Researcher: Which surface of the target does this antibody Fv cover? The target is a bacterial polymerase nucleotidyl transferase domain-containing protein.

Target sequence: MVDRIVRGFAPEQVILFGSYARGEADKDSDVDLLVVLPKIEGSRRQKCVDIRVALHAMGLAKDIVILTPEELAAEKTISGTIGRAVEREGRILYERTH

Starting Fv: VH: EVQLVQSGAEVKKPGSSVKVSCKASGGSFSIYLISWVRQAPGQGLEWMGVIDPSLGRINYAQKFQGRVTITADESTSTAYMELSSLRSEDTAVYYCARSRGWLNGGYSWGQGTLVTVSS VL: NFMLTQPHSVSESPGKTVTISCTRSSGSIGGYFLQWYQQRPGSAPTTVIYEGSNRPSGVPDRFSGSIDSSSNSASLTISGLKTEDEADYYCQSADWKYLIQVFGGGTKLTVL

Folding the sequences together gives this model.
Amino acid sequence: MVDRIVRGFAPEQVILFGSYARGEADKDSDVDLLVVLPKIEGSRRQKCVDIRVALHAMGLAKDIVILTPEELAAEKTISGTIGRAVEREGRILYERTH
Amino acid sequence: EVQLVQSGAEVKKPGSSVKVSCKASGGSFSIYLISWVRQAPGQGLEWMGVIDPSLGRINYAQKFQGRVTITADESTSTAYMELSSLRSEDTAVYYCARSRGWLNGGYSWGQGTLVTVSS
Amino acid sequence: NFMLTQPHSVSESPGKTVTISCTRSSGSIGGYFLQWYQQRPGSAPTTVIYEGSNRPSGVPDRFSGSIDSSSNSASLTISGLKTEDEADYYCQSADWKYLIQVFGGGTKLTVL
């Protein structure tokens, strides 16, 4: 799962949030992933679709959000955003080594 | 280059507790996870748990749940592992190690701390 | 929730090539999440391969890592064996669902 995202999209980070990150997941829970991309060129919606398609055969329900590093930093200060949720409960699954 | 420097060897009696420290020099915990791994004499490596010091996120191996407490102090760049209710089979070298994420990155290892539990 | 299985020991002569296997019991091995550590007697482990095939600075290029998806295994290959390569070698991966780390049982390499 995370391996396919890393190979296919070259993210800066992949961050788990939501019920799996809190240890509260059950059989009906989605896997909530933030994929931090260095830049998002073209359609943001299409990029999310491409990531979901790359993961579709993995057999888990997935909720994929994309942000740039700048958008994530900005969202961390705004209540109700994914960036704020990640600030509170996020778990960094992968971080690019340079 | 960041180095992990651990506290010195300890000799403990059964039933007591031990607290091992792991200080990061030349760096910060802000982007790193600290794991604790032990190795009994002649045995392999055994993961005990991990802390994200920046978020205070902790996870323990089930075997040690209830006996291990992992903490960190970001102001001193020091992580701690406390193991309670010590038994002779807890005699081991205890390592701290850091990584970038929960899944990825090679560990940078501390020098290890020998804890001997004897009566 | 998975195990990493390594042979208990391997041996080979100086100058030759050895391969140490690491087989994952369930789920995909995944190249980006598998590390190899070397531990010489009396010393802390050191990383020789990270994220499947990457070498840290200072690790000789005779150390290489690979993934074989068909056998669900990783391999550490050491060519041009030297007596200083005599050590214990561990593979390591993680379980993203339970956020735990898993080590292989270790392989003792003897250089005869």

Modeller: It covers a strand near the C terminus and the neighbouring N-terminal helix. All structures and outcomes here are computed predictions, untested by experiment. Heavy- and light-chain residues carry H: and L:, numbered sequentially along each chain; target residues have no prefix. Each candidate is built on and compared with the reference, the best design so far.

Researcher: What does G to R at position L:31 do?

Modeller: Predicted affinity is lower. Glycine only grazes D3 and R7, and with arginine the binder cannot be reliably placed. Repulsion from R7 may contribute.

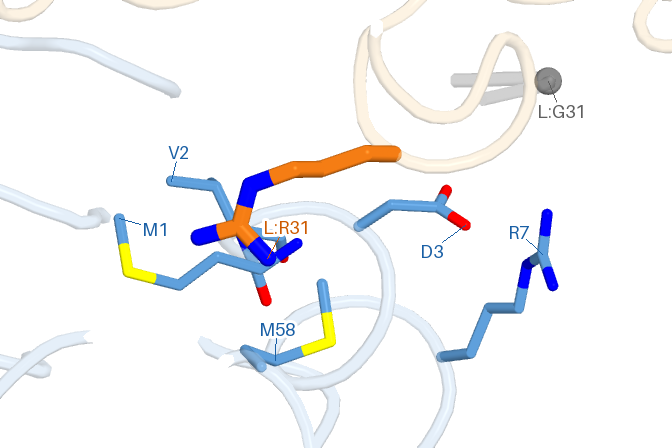
G to R at L:31 near D3 and R7, overlaid on the reference pose, with the old side chain gray, the new orange and target residues blue. These views use one predicted model apiece and draw its polar contacts as dashes; the text goes by what most predictions agree on, which may be fewer bonds.

Researcher: And W to F at position H:102, with W to I at L:96?

Modeller: The pair is expected to help and becomes the reference. H:F102 gives up packing on R91 and I92, but hydrogen-bonds backbone to backbone with L93 as well as I92. L:I96 trades M1, Y20, V31 and L60 for L93. Better strand pairing may explain the gain, though neither replacement is isolated.

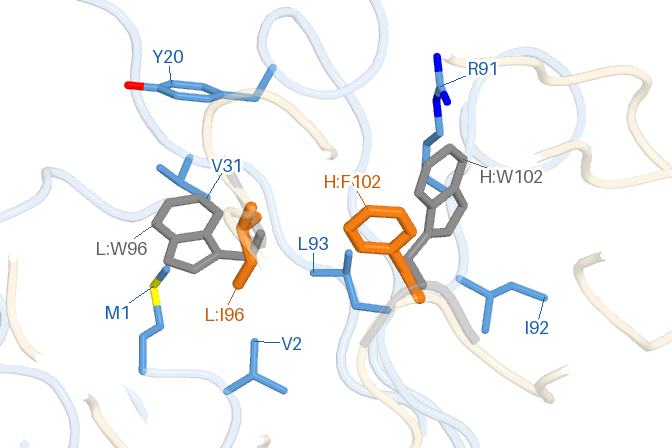
W to F at H:102 and W to I at L:96, with Y20, I92 and L93.

Researcher: What about R to A at position H:57, with F to W at H:102?

Modeller: Predicted affinity is far lower, with no dependable pose. H:R57 bonds to the R88 backbone and lies against E89 and R91, probably beyond alanine's reach. Tryptophan could also disturb the strand pairing.

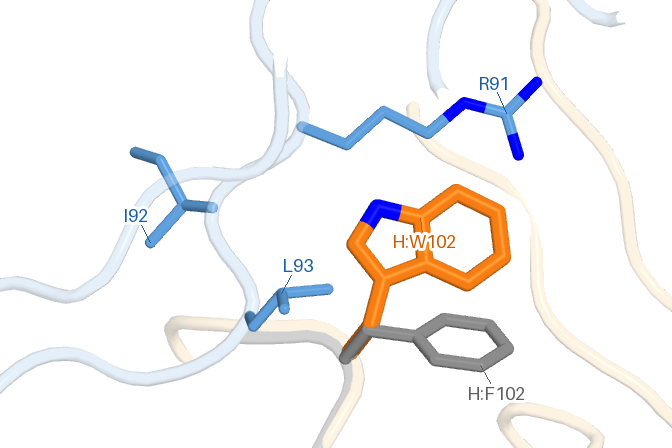
F to W at H:102, beside R91, I92 and L93.

Researcher: L to K at position H:55?

Modeller: This is predicted to strengthen binding and is carried forward. Leucine hardly reaches E87 and G90; lysine rests against E87, whose negative charge plausibly suits it. Elsewhere, H:N59 gains a hydrogen bond to R91 and L:G31 gains backbone bonds to M1 and V2, although some helix packing is lost.

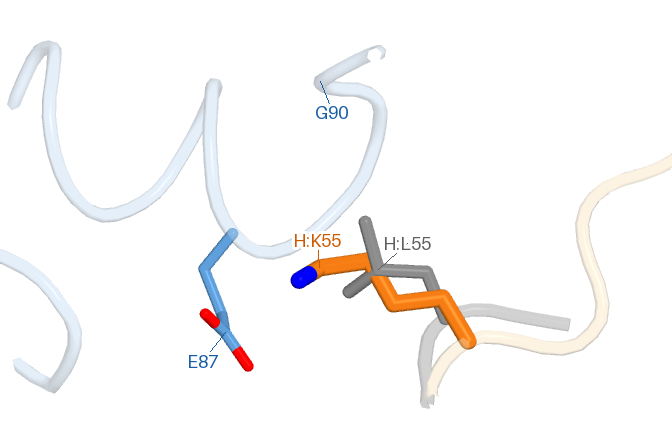
L to K at H:55, beside E87 and G90.

Researcher: G to S at position H:101, N to S at H:104 and L to G at L:99?

Modeller: Together they are expected to hurt badly, and the pose becomes uncertain. In the reference, H:G101 skims the strand, H:N104 meets Y94 and the E95 backbone, and L:L99 touches L16 and R91. Crowding at the first position or shortening at the others could be responsible.

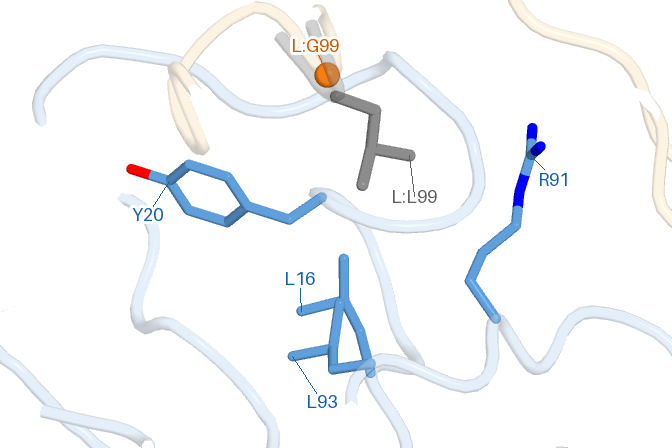
L to G at L:99, overlaid on the reference pose near L16 and R91.

Researcher: How does R to L at position H:100 fare?

Modeller: Predicted affinity is much lower, and no convincing pose emerges. Arginine forms a salt bridge with E95 and leans on T97; leucine offers neither charge nor side-chain hydrogen bonds.

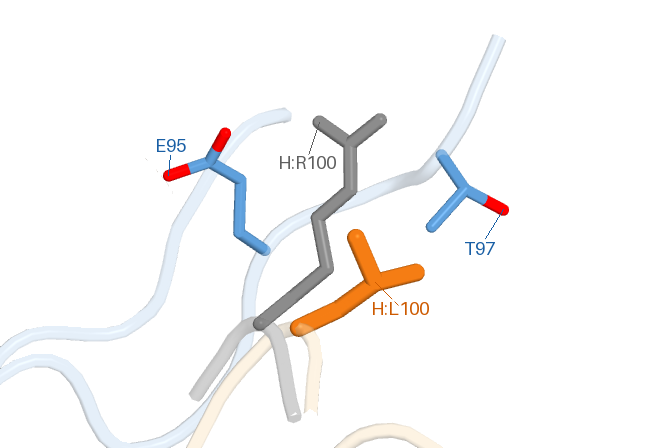
R to L at H:100, overlaid on the reference pose near E95 and T97.

Researcher: K to Y at position H:55, G to L at H:101 and F to R at L:33?

Modeller: These are predicted to weaken binding greatly, leaving the new contacts uncertain. They remove the positive charge by E87, add bulk beside the strand, and swap the ring against D3, V6 and Y94 for a charged group. Any could matter.

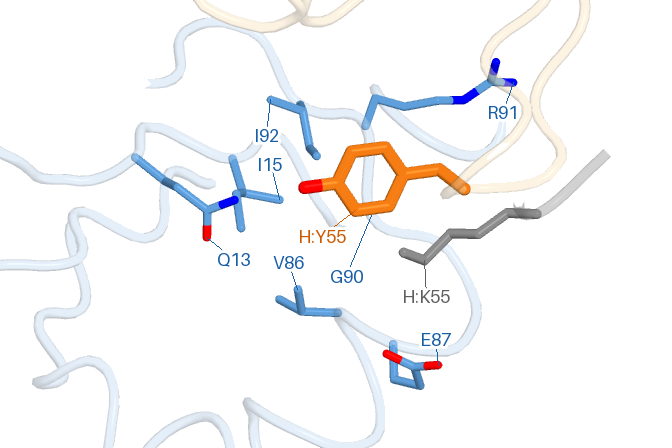
K to Y at H:55, overlaid on the reference pose near E87 and G90.

Researcher: I to W at position L:96 alone?

Modeller: Predicted affinity is about unchanged, so the reference stays. Tryptophan keeps M1 and L93 and adds V2 and V31, but hydrogen bonds from L:G31 and L:E51 disappear, perhaps cancelling the benefit.

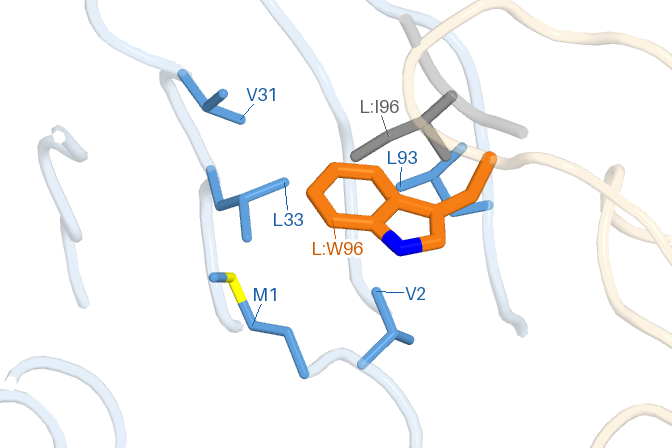
I to W at L:96, among M1, V2, V31 and L93.

Researcher: R to N at position H:100?

Modeller: It is expected to hurt severely. No trustworthy pose remains, plausibly because this reference depends on the E95 salt bridge, which neutral asparagine cannot keep.

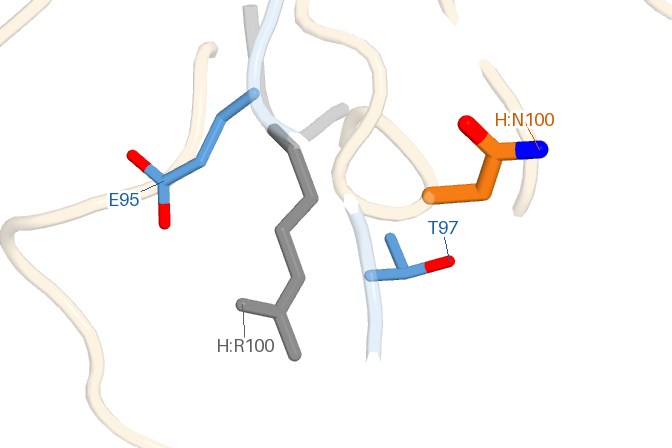
R to N at H:100, overlaid on the reference pose near E95 and T97.

Researcher: And K to Y at position L:97?

Modeller: Predicted binding is similar, and lysine stays. Tyrosine extends the Y20 contact to the hydrophobic V31 and L60, without evident benefit.

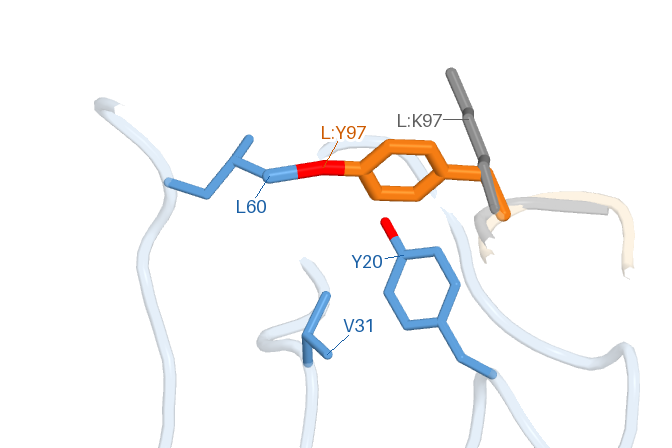
K to Y at L:97, beside Y20, V31 and L60.

Researcher: G to Y at position L:31, Y to F at L:32 and L to V at L:99?

Modeller: This candidate has lower predicted affinity. L:Y31 exchanges the backbone bonds with M1 and V2 for a bond to D3 and contact with R7. The L:32 ring shifts from brushing M1 to touching V6, while L:V99 keeps R91 but loses L16. The losses seem to outweigh the gains.

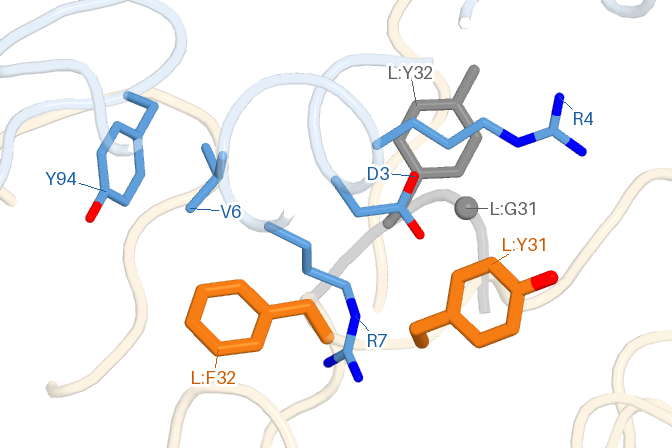
G to Y at L:31 and Y to F at L:32 near D3, V6 and R7, with the old binder overlaid on the new pose.

Researcher: F to Y at position H:102, G to L at H:106 and I to W at L:96?

Modeller: Predicted affinity is far higher, and all three enter the reference. H:Y102 keeps the backbone pairing with I92 and L93 and adds packing and a hydrogen bond with R91, a suitable partner for a ring bearing a hydroxyl. L:W96 keeps M1 and trades L93 for Y20 and V31. H:106 has no stable target contact before or after. Since L:W96 alone makes little difference, tyrosine is a plausible driver, but an indirect effect of H:L106 or cooperation remains possible.

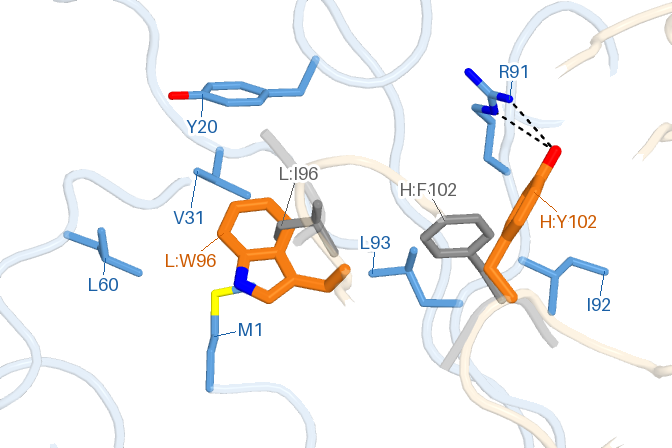
F to Y at H:102 and I to W at L:96, with M1, Y20, V31 and R91.

Researcher: N to S at position H:104, G to D at L:30 and Y to P at L:32?

Modeller: The combination is predicted to weaken binding sharply. Serine loses the hold on Y94 and the E95 backbone. L:D30 puts a like charge by D3, which glycine only brushes, and proline loses the bond to D3 and contact with R7. The E95 salt bridge and the bond between H:Y102 and L93 also go, so blame may be shared.

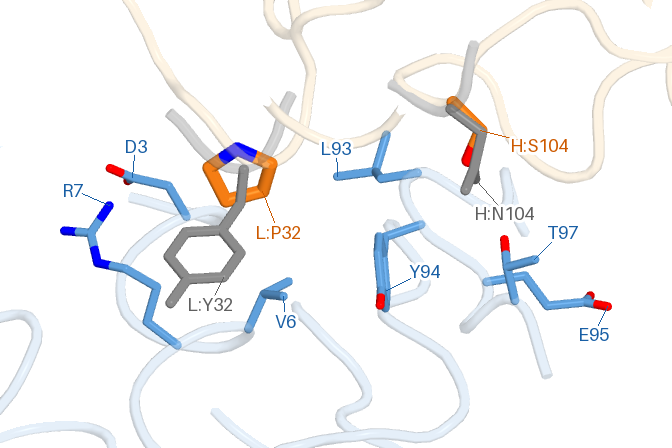
Y to P at L:32 and N to S at H:104, with D3, R7, Y94 and E95.

Researcher: R to N at positions H:57 and H:100, with L to F at H:103?

Modeller: They are expected to hurt. H:57 switches its hydrogen bond from the A21 backbone to that of G90. H:N100 bonds to T97 but lacks the salt bridge, while H:F103 preserves leucine's contacts with V2 and L93. H:Y102 also stops packing against R91, another possible cost.

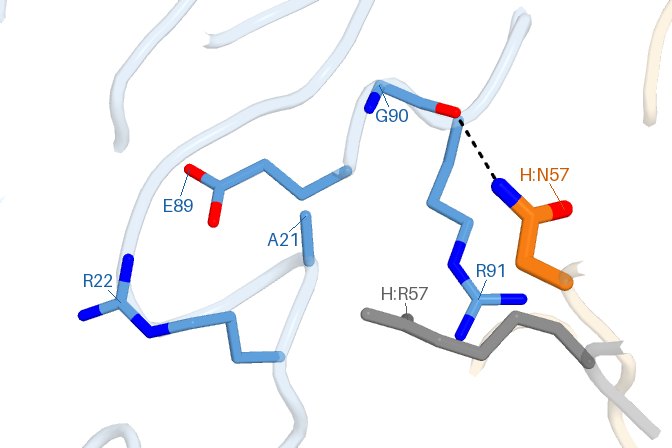
R to N at H:57, near A21, G90 and R91.

Researcher: G to Y at position H:101?

Modeller: Predicted affinity is far lower. Glycine sits lightly against I92 and L93, and with tyrosine the binder has no reliable placement. There may be no room for a ring beside the paired backbones.

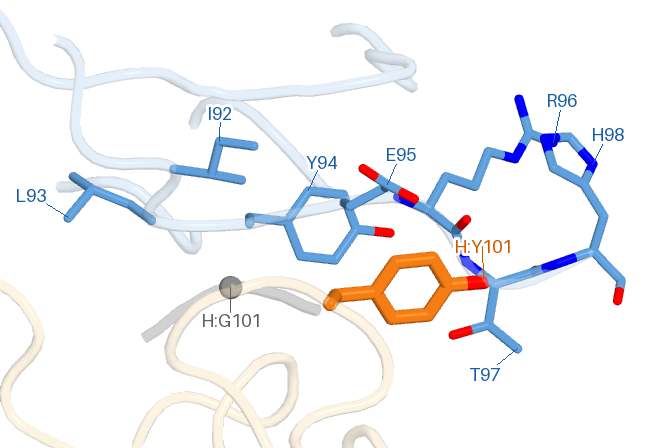
G to Y at H:101, overlaid on the reference pose near I92, L93, Y94 and E95.

Researcher: What about R to N at position H:100, with G to N at L:31?

Modeller: Predicted affinity holds roughly level, so the reference stands. H:N100 replaces the salt bridge with hydrogen bonds to T97 and the E95 backbone. L:31 goes from grazing D3 to bonding with the M1 backbone and touching M58. The second replacement or the newer reference may explain why asparagine is tolerated here.

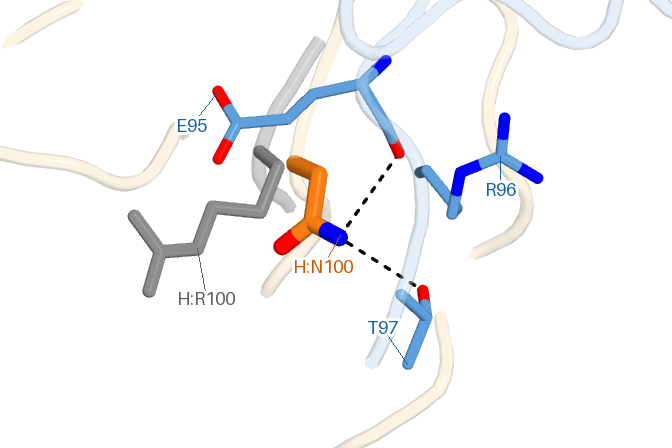
R to N at H:100, beside E95, R96 and T97.

Researcher: G to T at position H:101?

Modeller: It is predicted to weaken binding greatly. Where glycine only skims the strand, threonine touches I92, Y94 and E95 and bonds to the L93 backbone, while H:K55 and H:R100 lose some packing. These contacts do not readily explain so large a drop; the loop may need glycine's backbone flexibility.

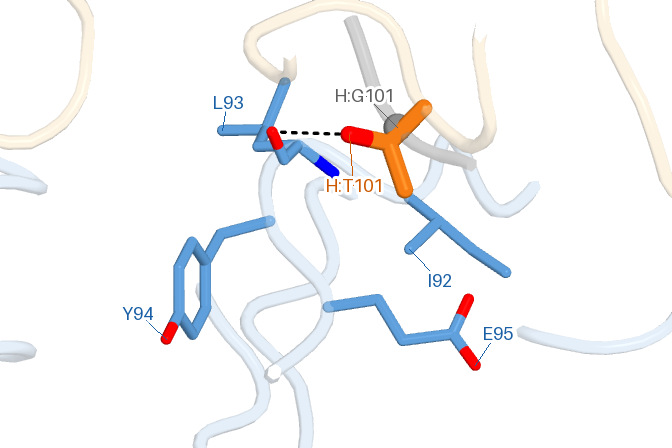
G to T at H:101, beside I92, L93, Y94 and E95.

Researcher: Which design ranks highest overall?

Modeller: The one carrying H:K55, H:Y102 and H:L106, with L:96 back at its starting tryptophan. Its predicted affinity is far higher than the starting design's, and its interface is modelled with confidence.

Final Fv: VH: EVQLVQSGAEVKKPGSSVKVSCKASGGSFSIYLISWVRQAPGQGLEWMGVIDPSKGRINYAQKFQGRVTITADESTSTAYMELSSLRSEDTAVYYCARSRGYLNGLYSWGQGTLVTVSS VL: NFMLTQPHSVSESPGKTVTISCTRSSGSIGGYFLQWYQQRPGSAPTTVIYEGSNRPSGVPDRFSGSIDSSSNSASLTISGLKTEDEADYYCQSADWKYLIQVFGGGTKLTVL

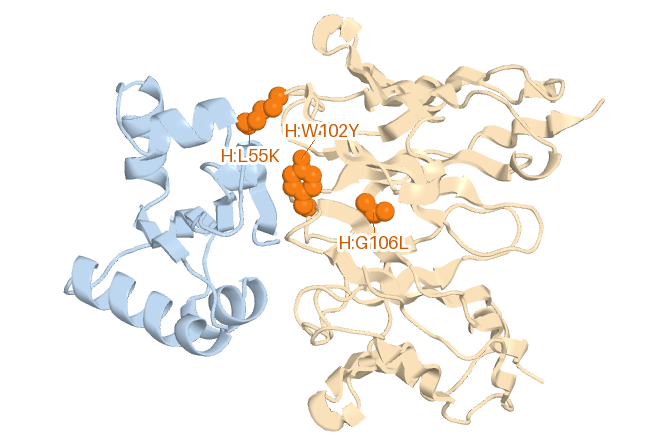
The whole final complex, with the target pale blue, the binder pale orange and the side chains that differ from the start as orange spheres.

Researcher: What does this target want from a binder?

Modeller: The predictions favor a CDR-H3 loop that pairs its backbone with I92 and L93. That means glycine at H:101, tyrosine at H:102 against R91, a hydrophobic residue at H:103 and asparagine at H:104. Arginine at H:100 suits E95, with asparagine tolerated only in some settings. Nearby, they favor lysine at H:55 by the acidic E87 and E89, and retaining H:R57. On the light chain, aromatic rings at L:32 and L:33 cover the N-terminal helix, and L:96 supplies a hydrophobic side chain near M1. They argue against adding a side chain at H:101, leucine at H:100 and arginine at L:31.